The target was a PAS domain-containing protein from Alphaproteobacteria.

Target sequence: MSDAFTLDPVQRREDVRHPRLRLLYDAWAAAIVPGRDLPDIDRLLPAAQAVVGDDLWCLDIAVCGGRMDFIGRHFGRSTIANYGMDPTGRPISDFARQPVFARVMRVLGSVASSGQPQRFTAEQSVMSDGRLLEVEALALPVAGMDGGLSGVLGATTARPG

Starting binder: SSSDRAIIVRVKEKKLSEEELKFLEEIVERAREKIKAQGYDTSNKEEAVQFFGNEENPGYIVFAVPKSDLTEEEKKKIRKIKKKSVKEQ

Backbone model:
Amino acid sequence: MSDAFTLDPVQRREDVRHPRLRLLYDAWAAAIVPGRDLPDIDRLLPAAQAVVGDDLWCLDIAVCGGRMDFIGRHFGRSTIANYGMDPTGRPISDFARQPVFARVMRVLGSVASSGQPQRFTAEQSVMSDGRLLEVEALALPVAGMDGGLSGVLGATTARPG
Amino acid sequence: SSSDRAIIVRVKEKKLSEEELKFLEEIVERAREKIKAQGYDTSNKEEAVQFFGNEENPGYIVFAVPKSDLTEEEKKKIRKIKKKSVKEQ
Repeated sequence: MSDAFTLDPVQRREDVRHPRLRLLYDAWAAAIVPGRDLPDIDRLLPAAQAVVGDDLWCLDIAVCGGRMDFIGRHFGRSTIANYGMDPTGRPISDFARQPVFARVMRVLGSVASSGQPQRFTAEQSVMSDGRLLEVEALALPVAGMDGGLSGVLGATTARPG
Repeated sequence: SSSDRAIIVRVKEKKLSEEELKFLEEIVERAREKIKAQGYDTSNKEEAVQFFGNEENPGYIVFAVPKSDLTEEEKKKIRKIKKKSVKEQ
């Protein structure tokens, strides 16, 4: 199936098209305290959930078997339905043979390596039920208590193409 | 839920003193030696605890490190170094 997608760094809210994803970006930016460049995940999570609800997802950065990986912390109901399973608690590399999770790994890796918000778009993203949907997602770097980039939080919107 | 959570350290090279650079290099080397001693391949720059500061991150030193590999004092030093790097935006 199509692997075509675009990843773009997000430097301001206008780089994001979907209005709810713009509100998520605003919440992320508002949660950054002076002297830091990333918000604390625990402070951001309630605000993010209020804005994007079931479309929210969040993963921790981890080292698994000497390699960087991402462990699901939270997946909203819409995200689970679109993927057909709940990867919470599991490293994403366990599922990377599936194209959707291979793309997820690349998006998360881009956020981790750049330290910058990333926008993912695909005109024909295949859902678990076989439907082709137009997708926009926003993936945002987040920090733990130590101020270091330790997770990725985001949301995914999908509509018939 | 069992893997060692990690942080990504991403700091501007030009903001680092010689002492700060040596400190970060020692952390990276210690992490690489631990992973190598466990028998894991550390040659893949995108998948291992190592520097990412090439084409993707010009002017930055970037690496991933498990939190369990860091003392609380080391975490505080990293945060202080990062705070200095952010101030000139």

All structures and binding outcomes here were predicted from computer models of the complex, not measured.

## Variant 1

Arg5→Lys and Ile8→Phe changed the binder's first strand. Arg5 had formed a salt bridge with target Asp60, while Ile8 lay against target Ile61, Ala112 and Leu149. The result was a large predicted loss, with no reliable binding pose. Lysine's shorter reach or phenylalanine's bulk could have been responsible.

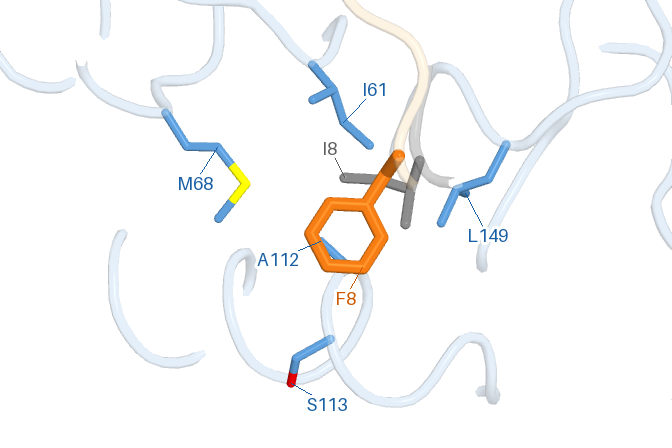
Ile8→Phe, with the old side chain gray, the new one orange and target residues, including Ile61, Ala112 and Leu149, blue. Each close-up shows one of several predicted models, with close polar atoms joined by dashes; the description keeps to bonds found in a majority of the models.

## Variant 2

Ala6→Leu came with Lys67→His. Ala6 had sat against target Ile61 and Ala62, pairing backbones with the former; Lys67 grazed target Asp146 and Ser150. This was a far poorer predicted binder that could not be placed confidently. Leucine may have crowded the paired strands.

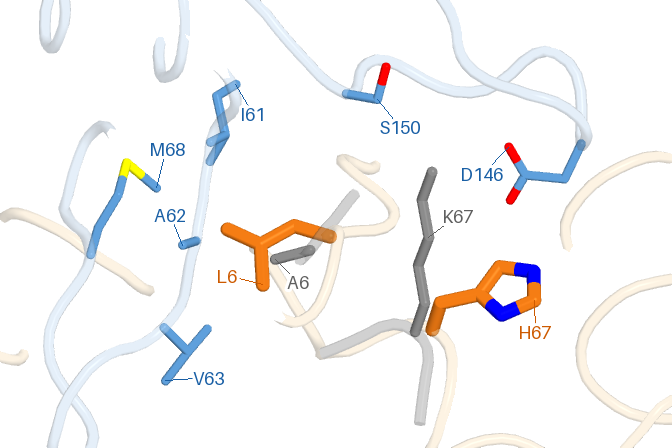
Ala6→Leu and Lys67→His with target Ile61, Ala62, Asp146 and Ser150.

## Variant 3

Ser1→Thr altered a residue without steady target contact, and Glu47→Trp replaced the salt-bridge partner of target Arg67. Together they were predicted to be very harmful, leaving no dependable pose. Trading a complementary charge for a large neutral ring seemed the likelier cause.

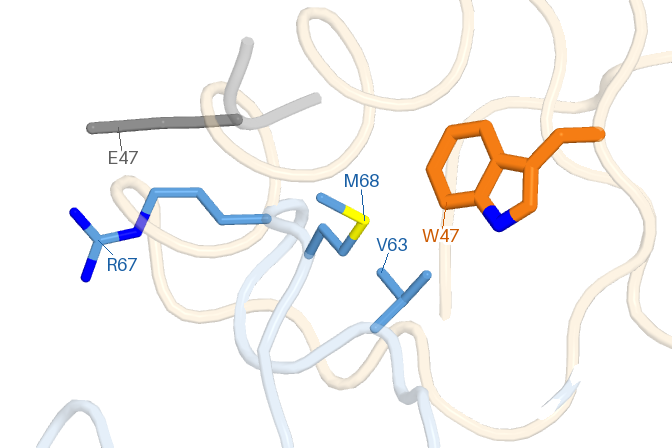
Glu47→Trp, overlaid on the parent's pose, near target Val63, Arg67 and Met68.

## Variant 4

Arg5→Gly removed the side chain paired with target Asp60, and Val86→Ala shortened one resting on target Asp37. A large predicted loss followed, with no convincing complex. Besides giving up the charge, glycine may have loosened the binder's strand.

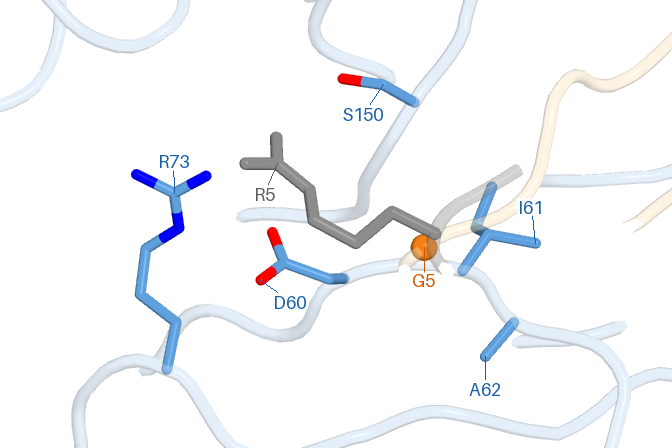
Arg5→Gly beside target Asp60, Ile61 and Ala62.

## Variant 5

Phe51→Trp changed a loop residue with no lasting target contact, and Val86→Ile enlarged the helix residue against target Asp37. This was a better predicted binder and became the parent. Trp51 only brushed target Val63 and Gly66, Ile86 kept its contact, and binder Phe52 now met target Met68 and Ser113. Either a resettled loop or fuller packing by the helix could have helped.

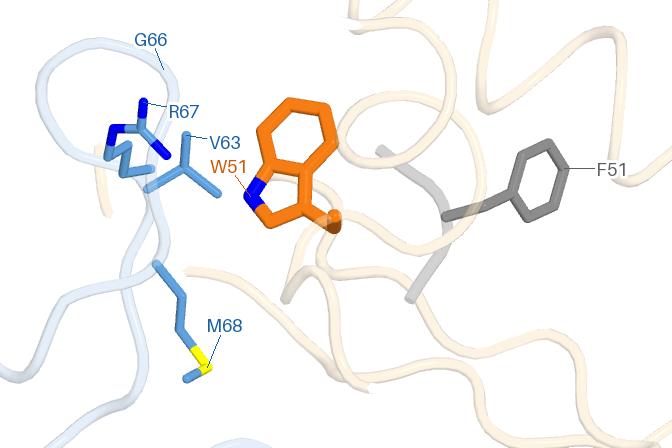
Phe51→Trp near target Val63 and Gly66, with the old binder overlaid on the new pose.

## Variant 6

Phe52→Asp replaced the ring against target Met68 and Ser113, while Lys67→Leu changed a residue skimming target Ser150. The pair was predicted to be harmless but no real help, so the parent stayed. Asp52 made no steady contact, and Leu67 grazed target Asp146. The ring's packing was apparently dispensable here.

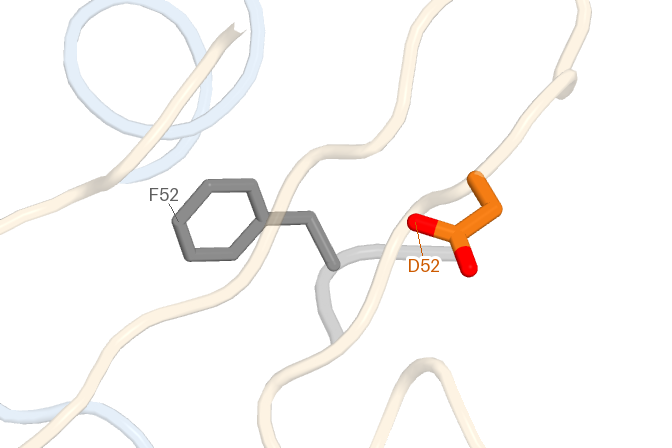
Phe52→Asp, with the old binder overlaid on the new pose and no target residue near enough to draw.

## Variant 7

Asn57→Arg was paired with Ile86→Ala. Asn57 had lightly touched target Ser113 and Ser114, and Ile86 leaned on target Asp37. The predicted loss was large, and the pose uncertain. As in variant 4, alanine may have been too small at binder position 86, although neither variant isolated it.

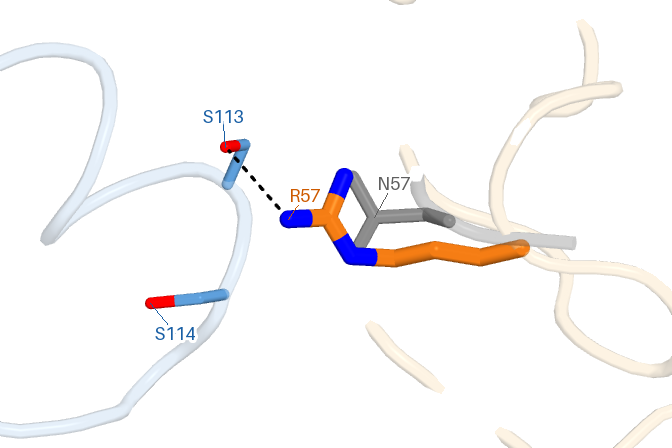
Asn57→Arg beside target Ser113 and Ser114.

## Variant 8

Ala6→Thr and Ile8→Phe enlarged residues whose backbones hydrogen-bonded to target Ile61 and Leu149, respectively. The variant was a much poorer predicted binder. Phe8 reached target Met68 and Thr6 bonded to the backbone of target Val63, but the pose shifted. Both original backbone bonds disappeared, as did the links from binder Asp4 to target Val63 and binder Arg5 to target Asp60. Extra bulk probably pried the strands apart.

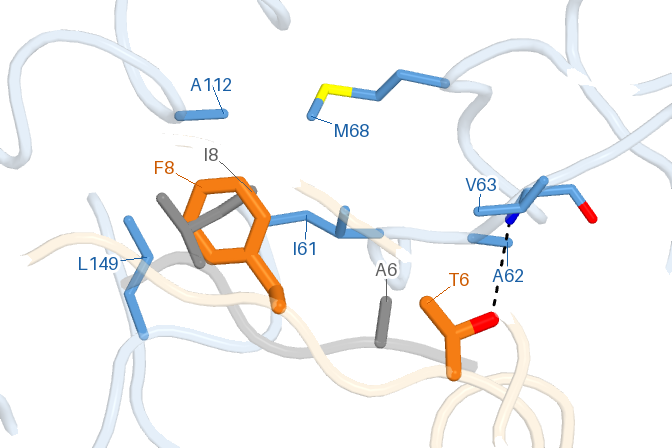
Ala6→Thr and Ile8→Phe among target Ile61, Val63, Met68 and Leu149.

## Variant 9

Ile8→Trp changed the side chain nestled among target Ile61, Ala112 and Leu149, and Lys67→Thr the one near target Ser150. These swaps were predicted to be very harmful, and no trustworthy pose emerged. With the phenylalanine variants, this suggested that the hydrophobic patch accommodated aromatic rings poorly.

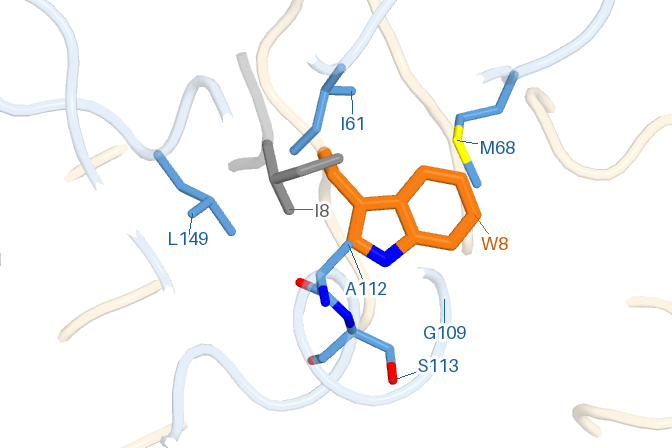
Ile8→Trp among target Ile61, Met68, Ala112 and Leu149.

## Variant 10

Asp4→Glu lengthened a residue paired through its backbone with target Val63, and Ile7→Asn made the residue against target Gly148 polar. A predicted gain made this the new parent. Both contacts survived, Asn7 added a hydrogen bond to target Asp146, and binder Ser3 bonded to target Asp69. Those polar links may have contributed, but neither swap was tested alone.

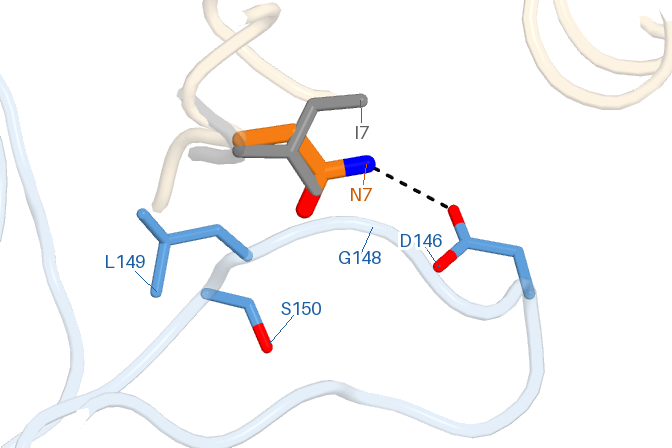
Ile7→Asn near target Asp146 and Gly148.

## Variant 11

Glu4→Met and Ala64→Trp both bordered target Val63, which Glu4 held through its backbone and Ala64, on the binder's second strand, scarcely reached. The outcome was a predicted loss. Met4 kept the backbone bond, and Trp64 spread over target Ile61, Ala62, Val63 and Met68. However, binder Ala6 lost its packing and binder Ser3 its hydrogen bond, so tryptophan may have displaced better-fitting contacts.

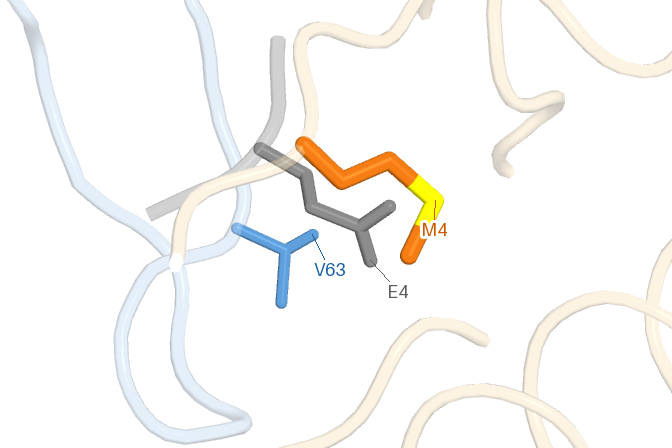
Glu4→Met beside target Val63.

## Variant 12

Ser3→Asp came with Lys67→His. Ser3 had hydrogen-bonded to target Asp69 and touched target Ile71; Lys67 brushed target Ser150. This was a poorer predicted binder. Asp3 lay against target Cys64 instead, and His67 had no stable contact. The new carboxylate was plausibly repelled by target Asp69.

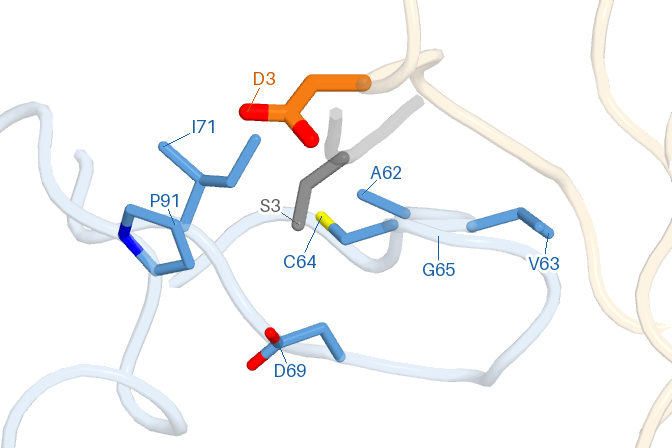
Ser3→Asp near target Cys64, Asp69 and Ile71.

## Variant 13

Arg5→Val and Ile86→Tyr came next. Arg5 had contacted target Asp60 and Ile71, and Ile86 target Arg36 and Asp37. The combination brought a large predicted loss and no well-defined pose. Valine could not supply the salt bridge, and tyrosine may have been too bulky for the target loop.

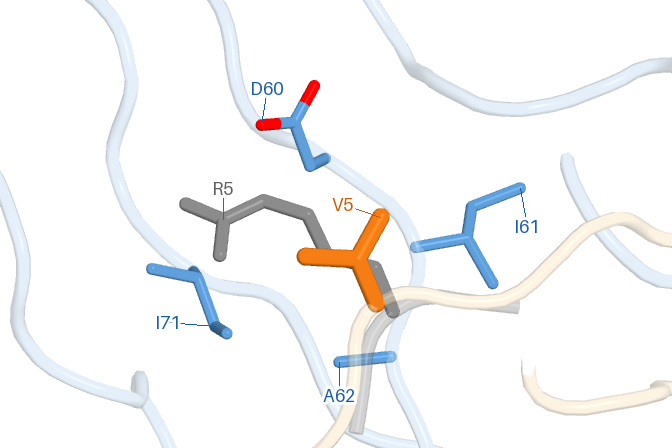
Arg5→Val beside target Asp60 and Ile71.

## Variant 14

Asn57→Leu replaced an amide bonded to the backbone of target Ser113, and Ile86→His changed the residue on target Arg36 and Asp37. The swaps were predicted to be very harmful. Leu57 and His86 made only glancing contacts, and binder Lys82 lost its salt bridge to target Asp37. Weakening at either site could have explained the result.

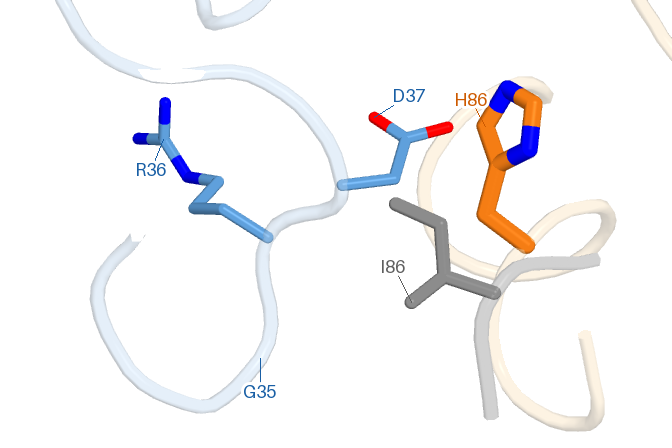
Ile86→His near target Gly35, Arg36 and Asp37.

## Variant 15

Ala6→Phe was combined with Arg79→Lys. Ala6 had fitted against target Ala62 and Val63, and Arg79 against target Asp146. A far poorer predicted binder resulted, without a credible pose. Every larger residue tried at binder position 6 accompanied a large loss, pointing to limited room, though each came with another swap.

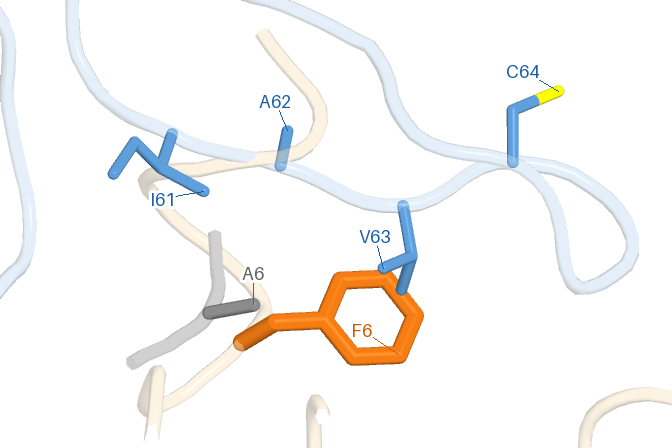
Ala6→Phe, overlaid on the parent's pose, beside target Ile61, Ala62 and Val63.

## Variant 16

Ser2→Thr changed a residue grazing target Val63 and Cys64, while Asn7→Leu replaced one bonded to target Asp146 and resting on target Gly148. The pair was predicted to be helpful and was carried forward. Thr2 stayed peripheral, and Leu7 kept the packing without the hydrogen bond. Binder Ile8 traded target Ala112 for Met68, and binder Glu56 bonded to target Ser113. Leucine may have seated the strand better; asparagine's bond was evidently not essential.

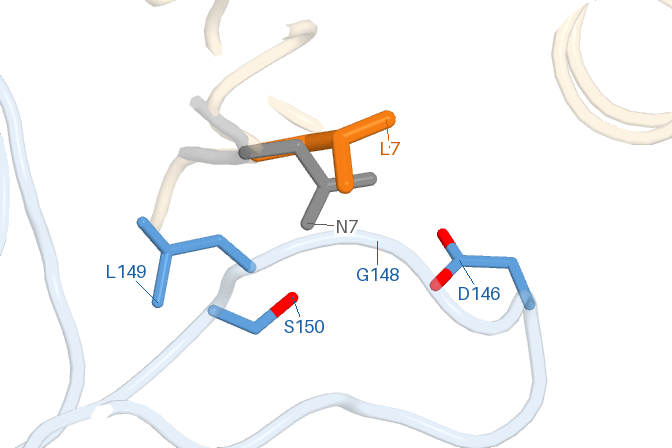
Asn7→Leu near target Asp146 and Gly148.

## Variant 17

Glu56→Leu removed a hydrogen-bond partner of target Ser113, and Pro66→Lys replaced a ring lying on target Val63. The predicted loss was large, and the parent was retained. Leu56 had no steady contact, Lys66 only skimmed target Val63, and binder Ala6 lost its packing there. The missing polar bond, looser hydrophobic packing or both could have mattered.

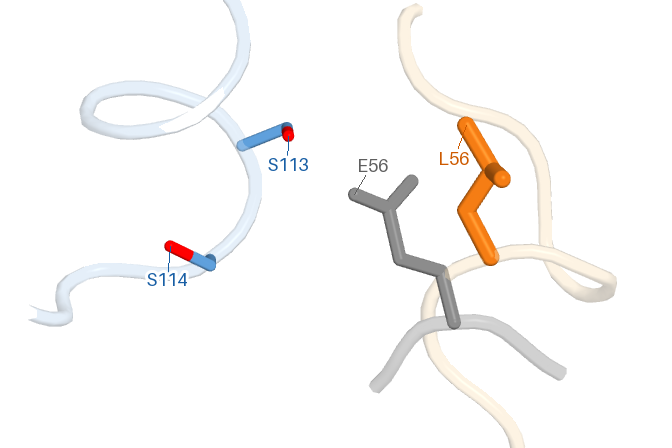
Glu56→Leu beside target Ser113 and Ser114.

## What the predictions favored

Variant 16 was best overall, a far better predicted binder than the start. It carried Ser2→Thr, Asp4→Glu, Ile7→Leu, Phe51→Trp and Val86→Ile.

Final binder: STSERALIVRVKEKKLSEEELKFLEEIVERAREKIKAQGYDTSNKEEAVQWFGNEENPGYIVFAVPKSDLTEEEKKKIRKIKKKSIKEQ

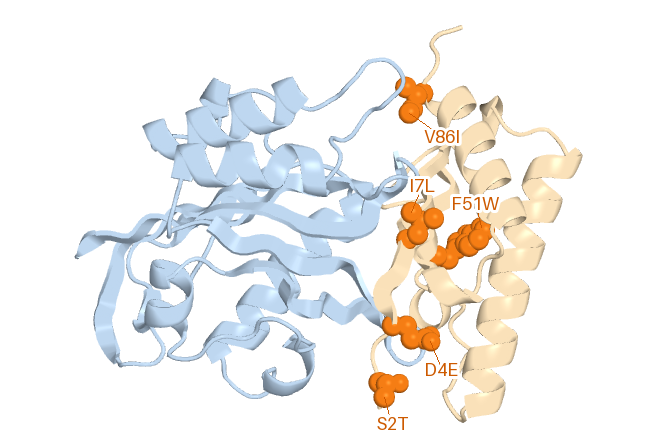
The final complex, with the target pale blue, the binder pale orange and side chains differing from the start as orange spheres.

The predictions favored a binder strand whose positions 4, 6 and 8 paired backbones with target Val63, Ile61 and Leu149. That strand did best with arginine at 5 for target Asp60, a small alanine at 6, leucine at 7 over target Gly148, and aliphatic isoleucine at 8.

Around it, the preferred binder matched charges, with Glu47 facing target Arg67 and Lys82 facing target Asp37. It offered hydrogen bonds from Ser3 to target Asp69 and from Glu56 and Asn57 to target Ser113, plus compact nonpolar packing from Pro66 on target Val63 and Ile86 on target Arg36 and Asp37.

Because the swaps came in pairs, these individual preferences remained inferences. The predictions argued against added bulk at binder positions 6, 8 and 64, an acid at 3, tiny or aromatic residues at 86, and giving up the salt bridges or the loop's polar side chains.